# Fitting a nanobody to a glucosidase 2 subunit beta-like protein

This site posed a familiar chemical problem: aromatic rings lay among polar and charged groups, many on loops. Covering a ring can pay, but stripping water from its polar neighbours costs energy unless they gain new partners.

The target was a glucosidase 2 subunit beta-like protein from Euteleostomi, possibly a single domain: MLFCTLTVLAAEETRDDYRLTEKHLYQIKEDIRKLEEELSMDFGPHHEFVFMHRECYEITNEYVYKICPFHKVTQKSKQGGMETLLGVWGSWAGSEENKYSMMKFEDGAPCWQGPYRSVQVKLLCGEQTAVMSSAEPSHCEYLFELQTPAACNQPAPALKHEEL

The starting nanobody (VHH) was: QVQLVESGGGLVQAGGSLKVSCAASGRTLSELNTAWFRQAPGKEREFVSGISDNGYRMYADSVKGRFTISRDNTKNTVSLQMDSLKPEDTAVYYCAAIDPEKSSSPDPDDMSYWGQGTQVTVSS

All structures and effects on binding were computed estimates, presumably reasonable but never measured. Numbering runs sequentially along each chain, without an antibody scheme. Every mutation was made in the binder, on the best design so far (the template).

## The binding loops and target Trp112

Trial 1 made p.Pro106Ala in CDR3, which weakened predicted affinity. Losing proline may have loosened the loop, but neither design could be placed reliably on the target, so no contacts explained the result.

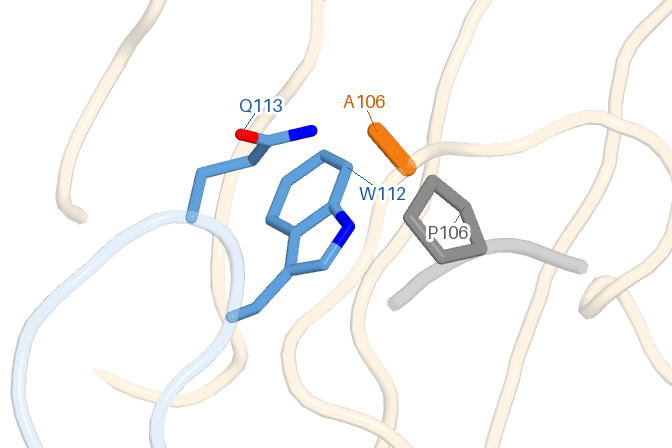
The p.Pro106Ala mutation near target Trp112 and Gln113, with the old side chain gray, the new one orange and target residues blue. The close-ups each come from a single predicted structure, whose polar contacts are dashed; a bond that most other predictions lack is treated as absent in the text.

With p.Thr34Phe in CDR1, trial 2 was expected to bind more tightly, and it became the template. A defined binding position emerged, although Phe34 only grazed target Trp112, too little to explain the gain.

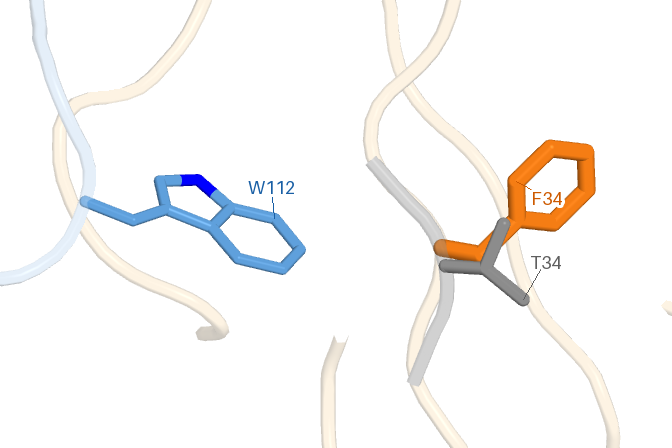
The p.Thr34Phe mutation beside target Trp112.

In trial 3, given p.Asn33Asp/p.Ile98Val/p.Pro106Asn, predicted binding dropped sharply. Asn33 in CDR1 and Ile98 and Pro106 in CDR3 had all rested against target Trp112, and the variant had no reliable placement. Added charge and polarity around the indole may have been costly, though no mutation was isolated.

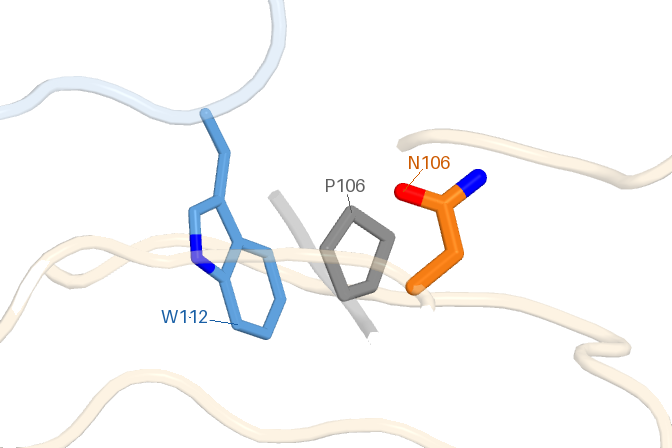
The p.Pro106Asn mutation overlaid on the earlier pose, with target Trp112.

Trial 4, p.Ala35Asn/p.Ser103Ala, greatly weakened computed affinity. Ala35 in CDR1 had sat against target Trp112, while Ser103 in CDR3 brushed target Pro110 and Trp112. The complex became uncertain, perhaps because asparagine crowded a space suited to a methyl group.

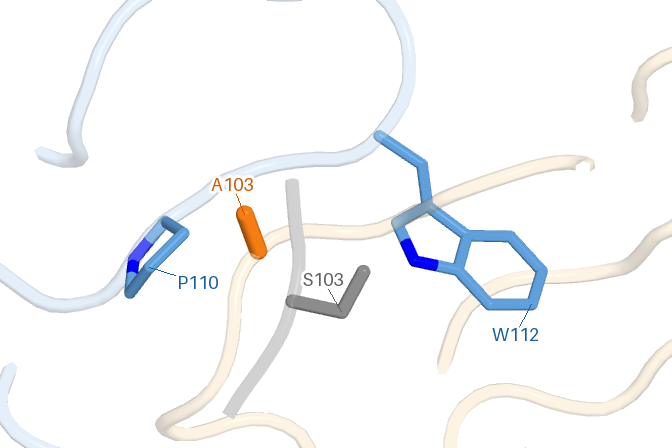
The p.Ser103Ala mutation overlaid on the earlier pose, with target Pro110 and Trp112.

## CDR1 and CDR2

With p.Phe34Trp/p.Tyr56Asp, trial 5 was expected to bind far less tightly. Phe34 had skimmed target Trp112, and Tyr56 in CDR2 had leaned on target His139. No dependable pose remained. Either the lost ring contact or the extra bulk at 34 could have been responsible.

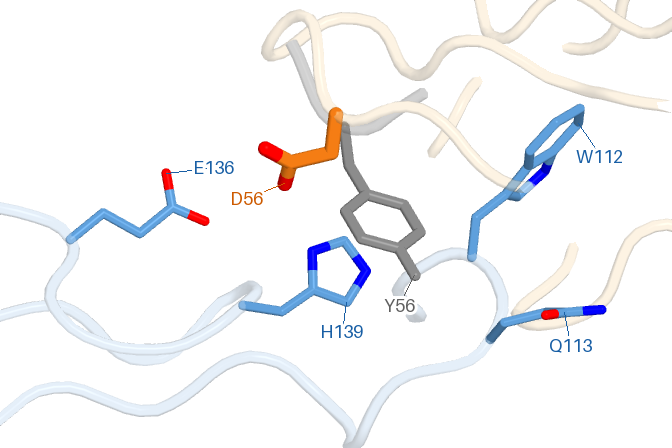
The p.Tyr56Asp mutation with target Trp112, Gln113, Glu136 and His139.

Given p.Arg27Asn in trial 6, modelled binding fell steeply. Arg27 in CDR1 had made only glancing contact with target Met82, which did not explain why the variant lost its defined placement.

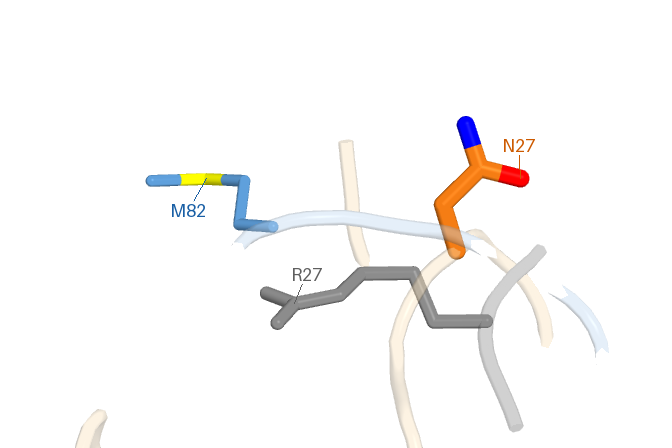
The p.Arg27Asn mutation near target Met82.

Trial 7 combined p.Ala35Tyr/p.Gly50Pro and greatly weakened predicted affinity. Ala35 had lain against target Trp112, with Gly50 of CDR2 just reaching it, and no convincing complex survived. Tyrosine may have filled the indole's space, and proline may have distorted the binder's backbone.

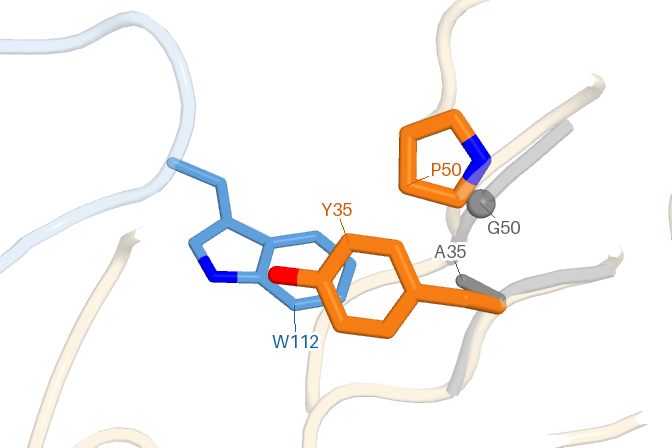
The p.Ala35Tyr/p.Gly50Pro pair overlaid on the earlier pose, with target Trp112.

## CDR3 and its target neighbours

With p.Pro100Ile/p.Glu101Asp in CDR3, trial 8 was expected to bind more tightly, and both mutations were kept. Pro100 had only brushed target Pro110 and Arg117, whereas Ile100 nestled against target Thr84 and made a backbone hydrogen bond to Arg117. Glu101 had contacted target Thr84 and Ala109 and hydrogen-bonded to the backbone of target Leu85, but the shorter Asp101 made only light contacts.

Elsewhere, binder Asp53 traded a backbone hydrogen bond to target Tyr63 for a side-chain one and lost its bond to target Gln75, while binder Asn54 gained one to target His139. Replacing proline may have let the loops reseat, although neither mutation was tested alone.

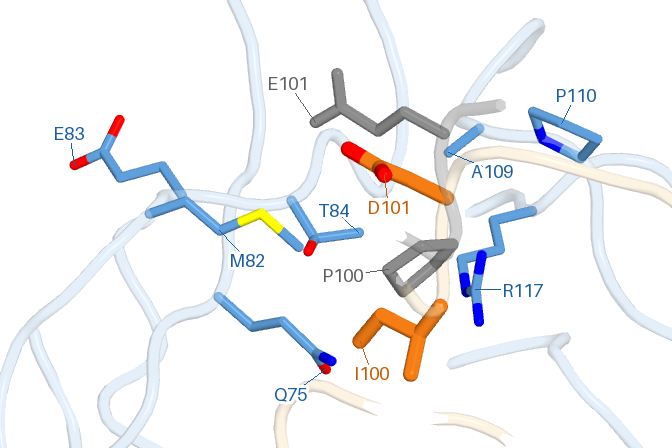
The p.Pro100Ile/p.Glu101Asp pair among target residues including Thr84, Ala109, Pro110 and Arg117.

In trial 9, given p.Arg27Met/p.Ile100Trp/p.Asp101Tyr, computed binding dropped heavily. Ile100's contacts with target Thr84 and Arg117, and Asp101's faint ones, gave way to an uncertain placement. Two large rings may have overfilled this patch. Arg27 had no consistent target contact, but trial 6 made its loss suspect too.

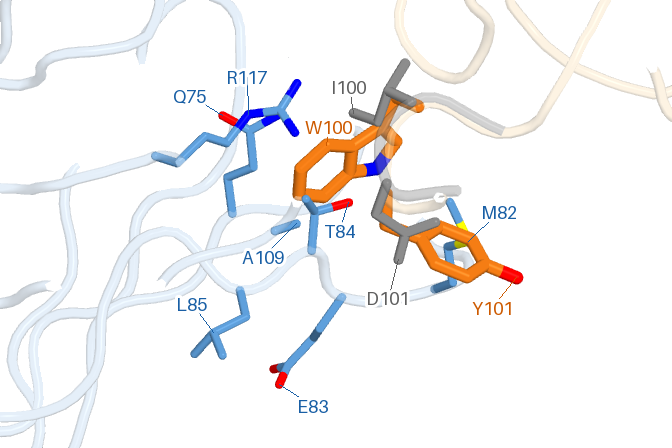
The p.Ile100Trp/p.Asp101Tyr pair overlaid on the earlier pose, near target Glu83, Thr84 and Arg117.

Trial 10, p.Ile100Asn/p.Ser103Ile, severely weakened predicted affinity and left no trustworthy pose. It put a polar amide where isoleucine had met target Thr84, and a branched hydrocarbon where serine had skirted target Pro110, Cys111 and Trp112. Either could have been a mismatch.

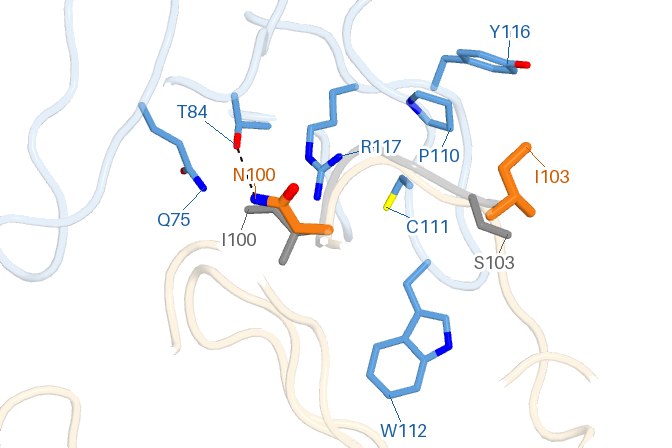
The p.Ile100Asn/p.Ser103Ile pair near target Thr84, Pro110, Trp112 and Arg117.

With p.Pro106Ile, trial 11 was expected to bind less tightly. Ile106 kept proline's contact with target Trp112 and also reached target Gln113, so extra contact was not enough. Since alanine had also lost here, proline's backbone restraint probably mattered.

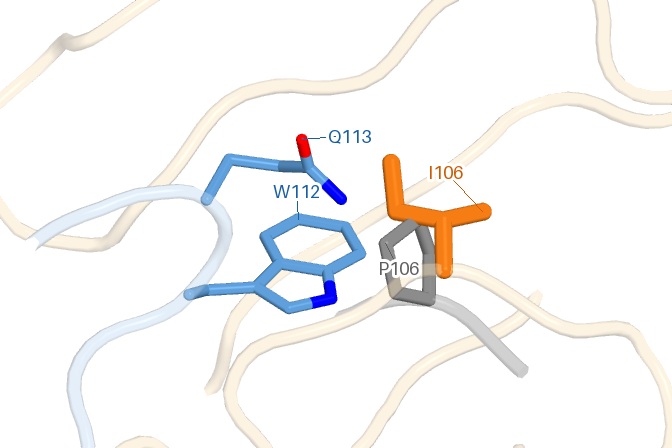
The p.Pro106Ile mutation beside target Trp112 and Gln113.

Given p.Arg27Ile/p.Ala35Leu/p.Asp101Lys in trial 12, modelled binding plunged, and the binder had no settled position. Leucine may have crowded target Trp112 where alanine had fitted, and lysine may have repelled target Arg117, which Asp101 had lightly touched. Arg27, still without a steady partner, was also removed, so the cause stayed open.

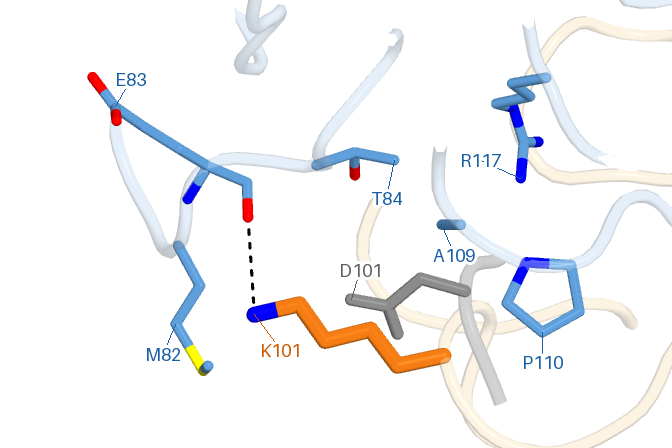
The p.Asp101Lys mutation near target Glu83, Thr84, Ala109 and Arg117.

## Around target Tyr63 and Trp112

Trial 13, p.Phe34Thr/p.Asn54Lys/p.Ile98Val, greatly improved predicted affinity, and all three mutations entered the template. In CDR2, Asn54 had hydrogen-bonded to target Glu136 and His139. Lys54 instead formed salt bridges with target Glu62 and Glu136, lay along Glu62 and Tyr63, and hydrogen-bonded to Tyr65. A long, positive side chain plausibly suited this acidic, aromatic patch, though its share of the gain was not isolated.

Position 34 returned to threonine and still only grazed target Trp112, while Val98 preserved isoleucine's contact with that ring. Binder Glu31 took over from Ser30 against target Tyr63 and Ser77, and binder Asp101 settled onto target Thr84.

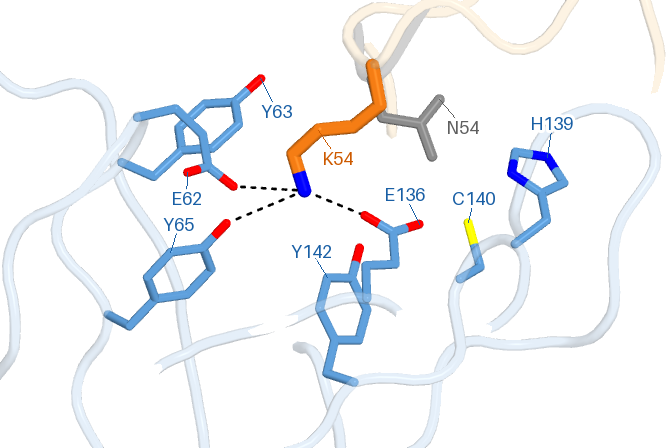
The p.Asn54Lys mutation among target residues including Glu62, Tyr63, Tyr65 and Glu136.

With p.Gly50Val, trial 14 was expected to bind much less tightly. Gly50 had only just reached target Trp112, and valine left no reliable pose. As proline here had also been part of a losing design, the absence of a side chain probably made room for the indole.

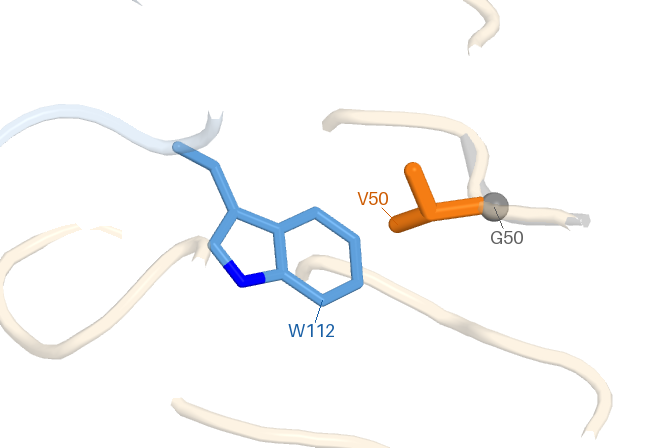
The p.Gly50Val mutation overlaid on the earlier pose, with target Trp112.

In trial 15, given p.Val98Met/p.Ile100Phe, predicted binding fell sharply. Met98 still met target Trp112. Phe100 spread across target Tyr63, Gln75, Thr84 and Arg117, but Ile100's backbone hydrogen bond to Arg117 was gone. The added bulk may have pushed CDR3 out of register.

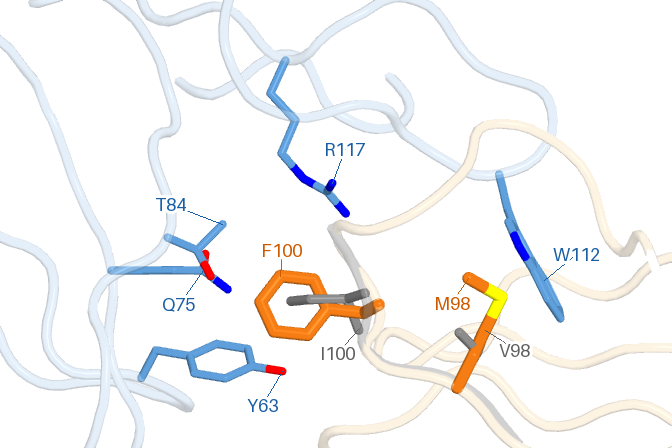
The p.Val98Met/p.Ile100Phe pair with target Tyr63, Gln75, Thr84, Trp112 and Arg117.

## Along the target loop from Pro110 to Gln113

Trial 16, p.Asn33Trp/p.Ile51Met/p.Ser104Val, greatly weakened computed affinity. Asn33 had pressed against target Trp112, Ile51 in CDR2 had brushed it, and Ser104 in CDR3 had hydrogen-bonded to target Gln113, backbone to backbone. The variant could not be placed reliably. Tryptophan may have crowded the target's indole, or valine may have shifted the bonded backbone.

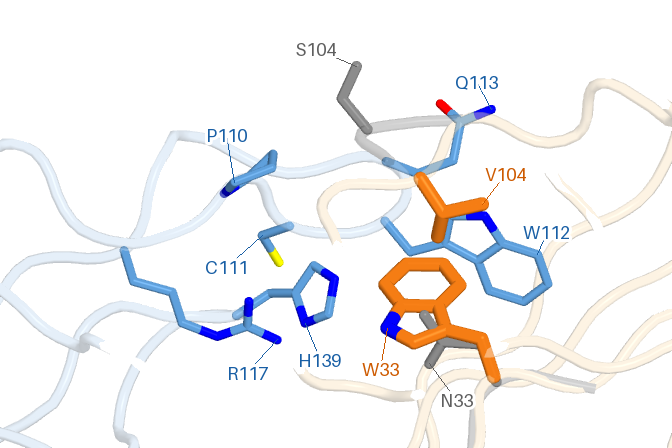
The p.Asn33Trp/p.Ser104Val pair overlaid on the earlier pose, near target Pro110, Trp112 and Gln113.

With p.Thr28Ala/p.Lys102Arg, trial 17 was expected to bind more tightly, and both mutations were kept. Position 28 in CDR1 had no consistent target contact before or after, and either residue at 102 in CDR3 merely skimmed target Pro110. Binder Ile100 regained contact with target Thr84, suggesting an indirect effect, but the mutated residues' own contacts did not explain the gain.

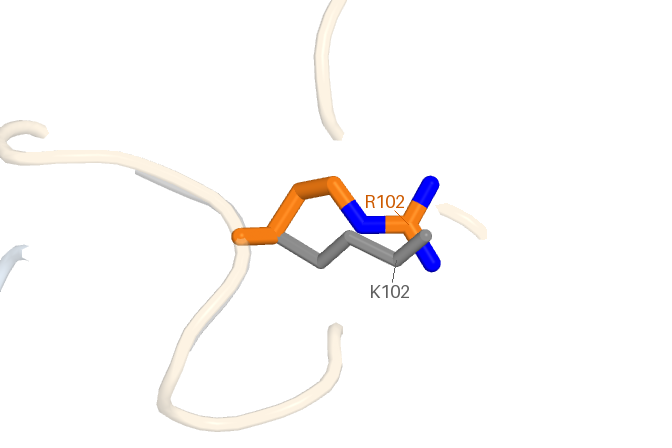
The p.Lys102Arg mutation, with no target residue close enough to be drawn.

## The whole interface

The best design overall came from trial 17: QVQLVESGGGLVQAGGSLKVSCAASGRALSELNTAWFRQAPGKEREFVSGISDKGYRMYADSVKGRFTISRDNTKNTVSLQMDSLKPEDTAVYYCAAVDIDRSSSPDPDDMSYWGQGTQVTVSS

It carried p.Thr28Ala/p.Asn54Lys/p.Ile98Val/p.Pro100Ile/p.Glu101Asp/p.Lys102Arg, had a confidently modelled interface, and was predicted to bind far better than the start.

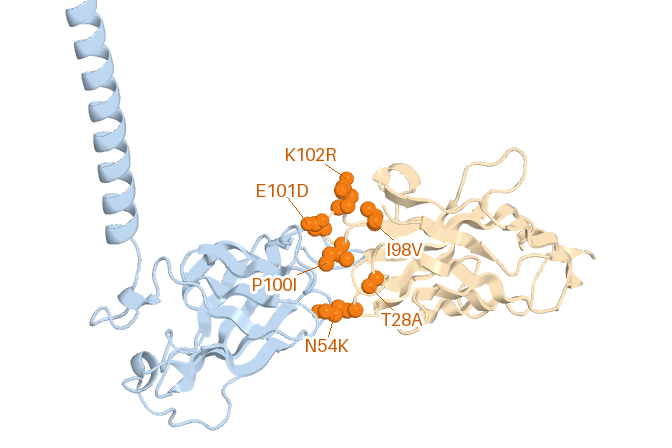
The final complex, with the target pale blue, the binder pale orange and side chains that differ from the start as orange spheres.

The predictions favored a snug cradle for target Trp112, built from binder Asn33, Ala35, Met58, Val98, Pro106 and Met111. Binder Ser103 and the Ser105 backbone hydrogen-bonded to that tryptophan, and the Ser104 backbone paired with target Gln113. Single mutations supported glycine at 50 and proline at 106, while combined ones suggested keeping 33 and 35 compact.

Around that cradle, the favored binder offered lysine at 54 to target Glu62 and Glu136, a tyrosine ring at 56 to target His139, and hydrogen-bonding carboxylates at 31 and 53 to target Ser77 and Tyr63. Its aliphatic Ile100 and short, acidic Asp101 rested on target Thr84, with the Ile100 backbone bonded to target Arg117.

The predictions disfavored designs that added bulk around the indole, put large aromatics at 100 or lysine at 101, or replaced binder Arg27 despite its scant contact. Much of that evidence came from combined mutations, so the individual culprits remained inferences.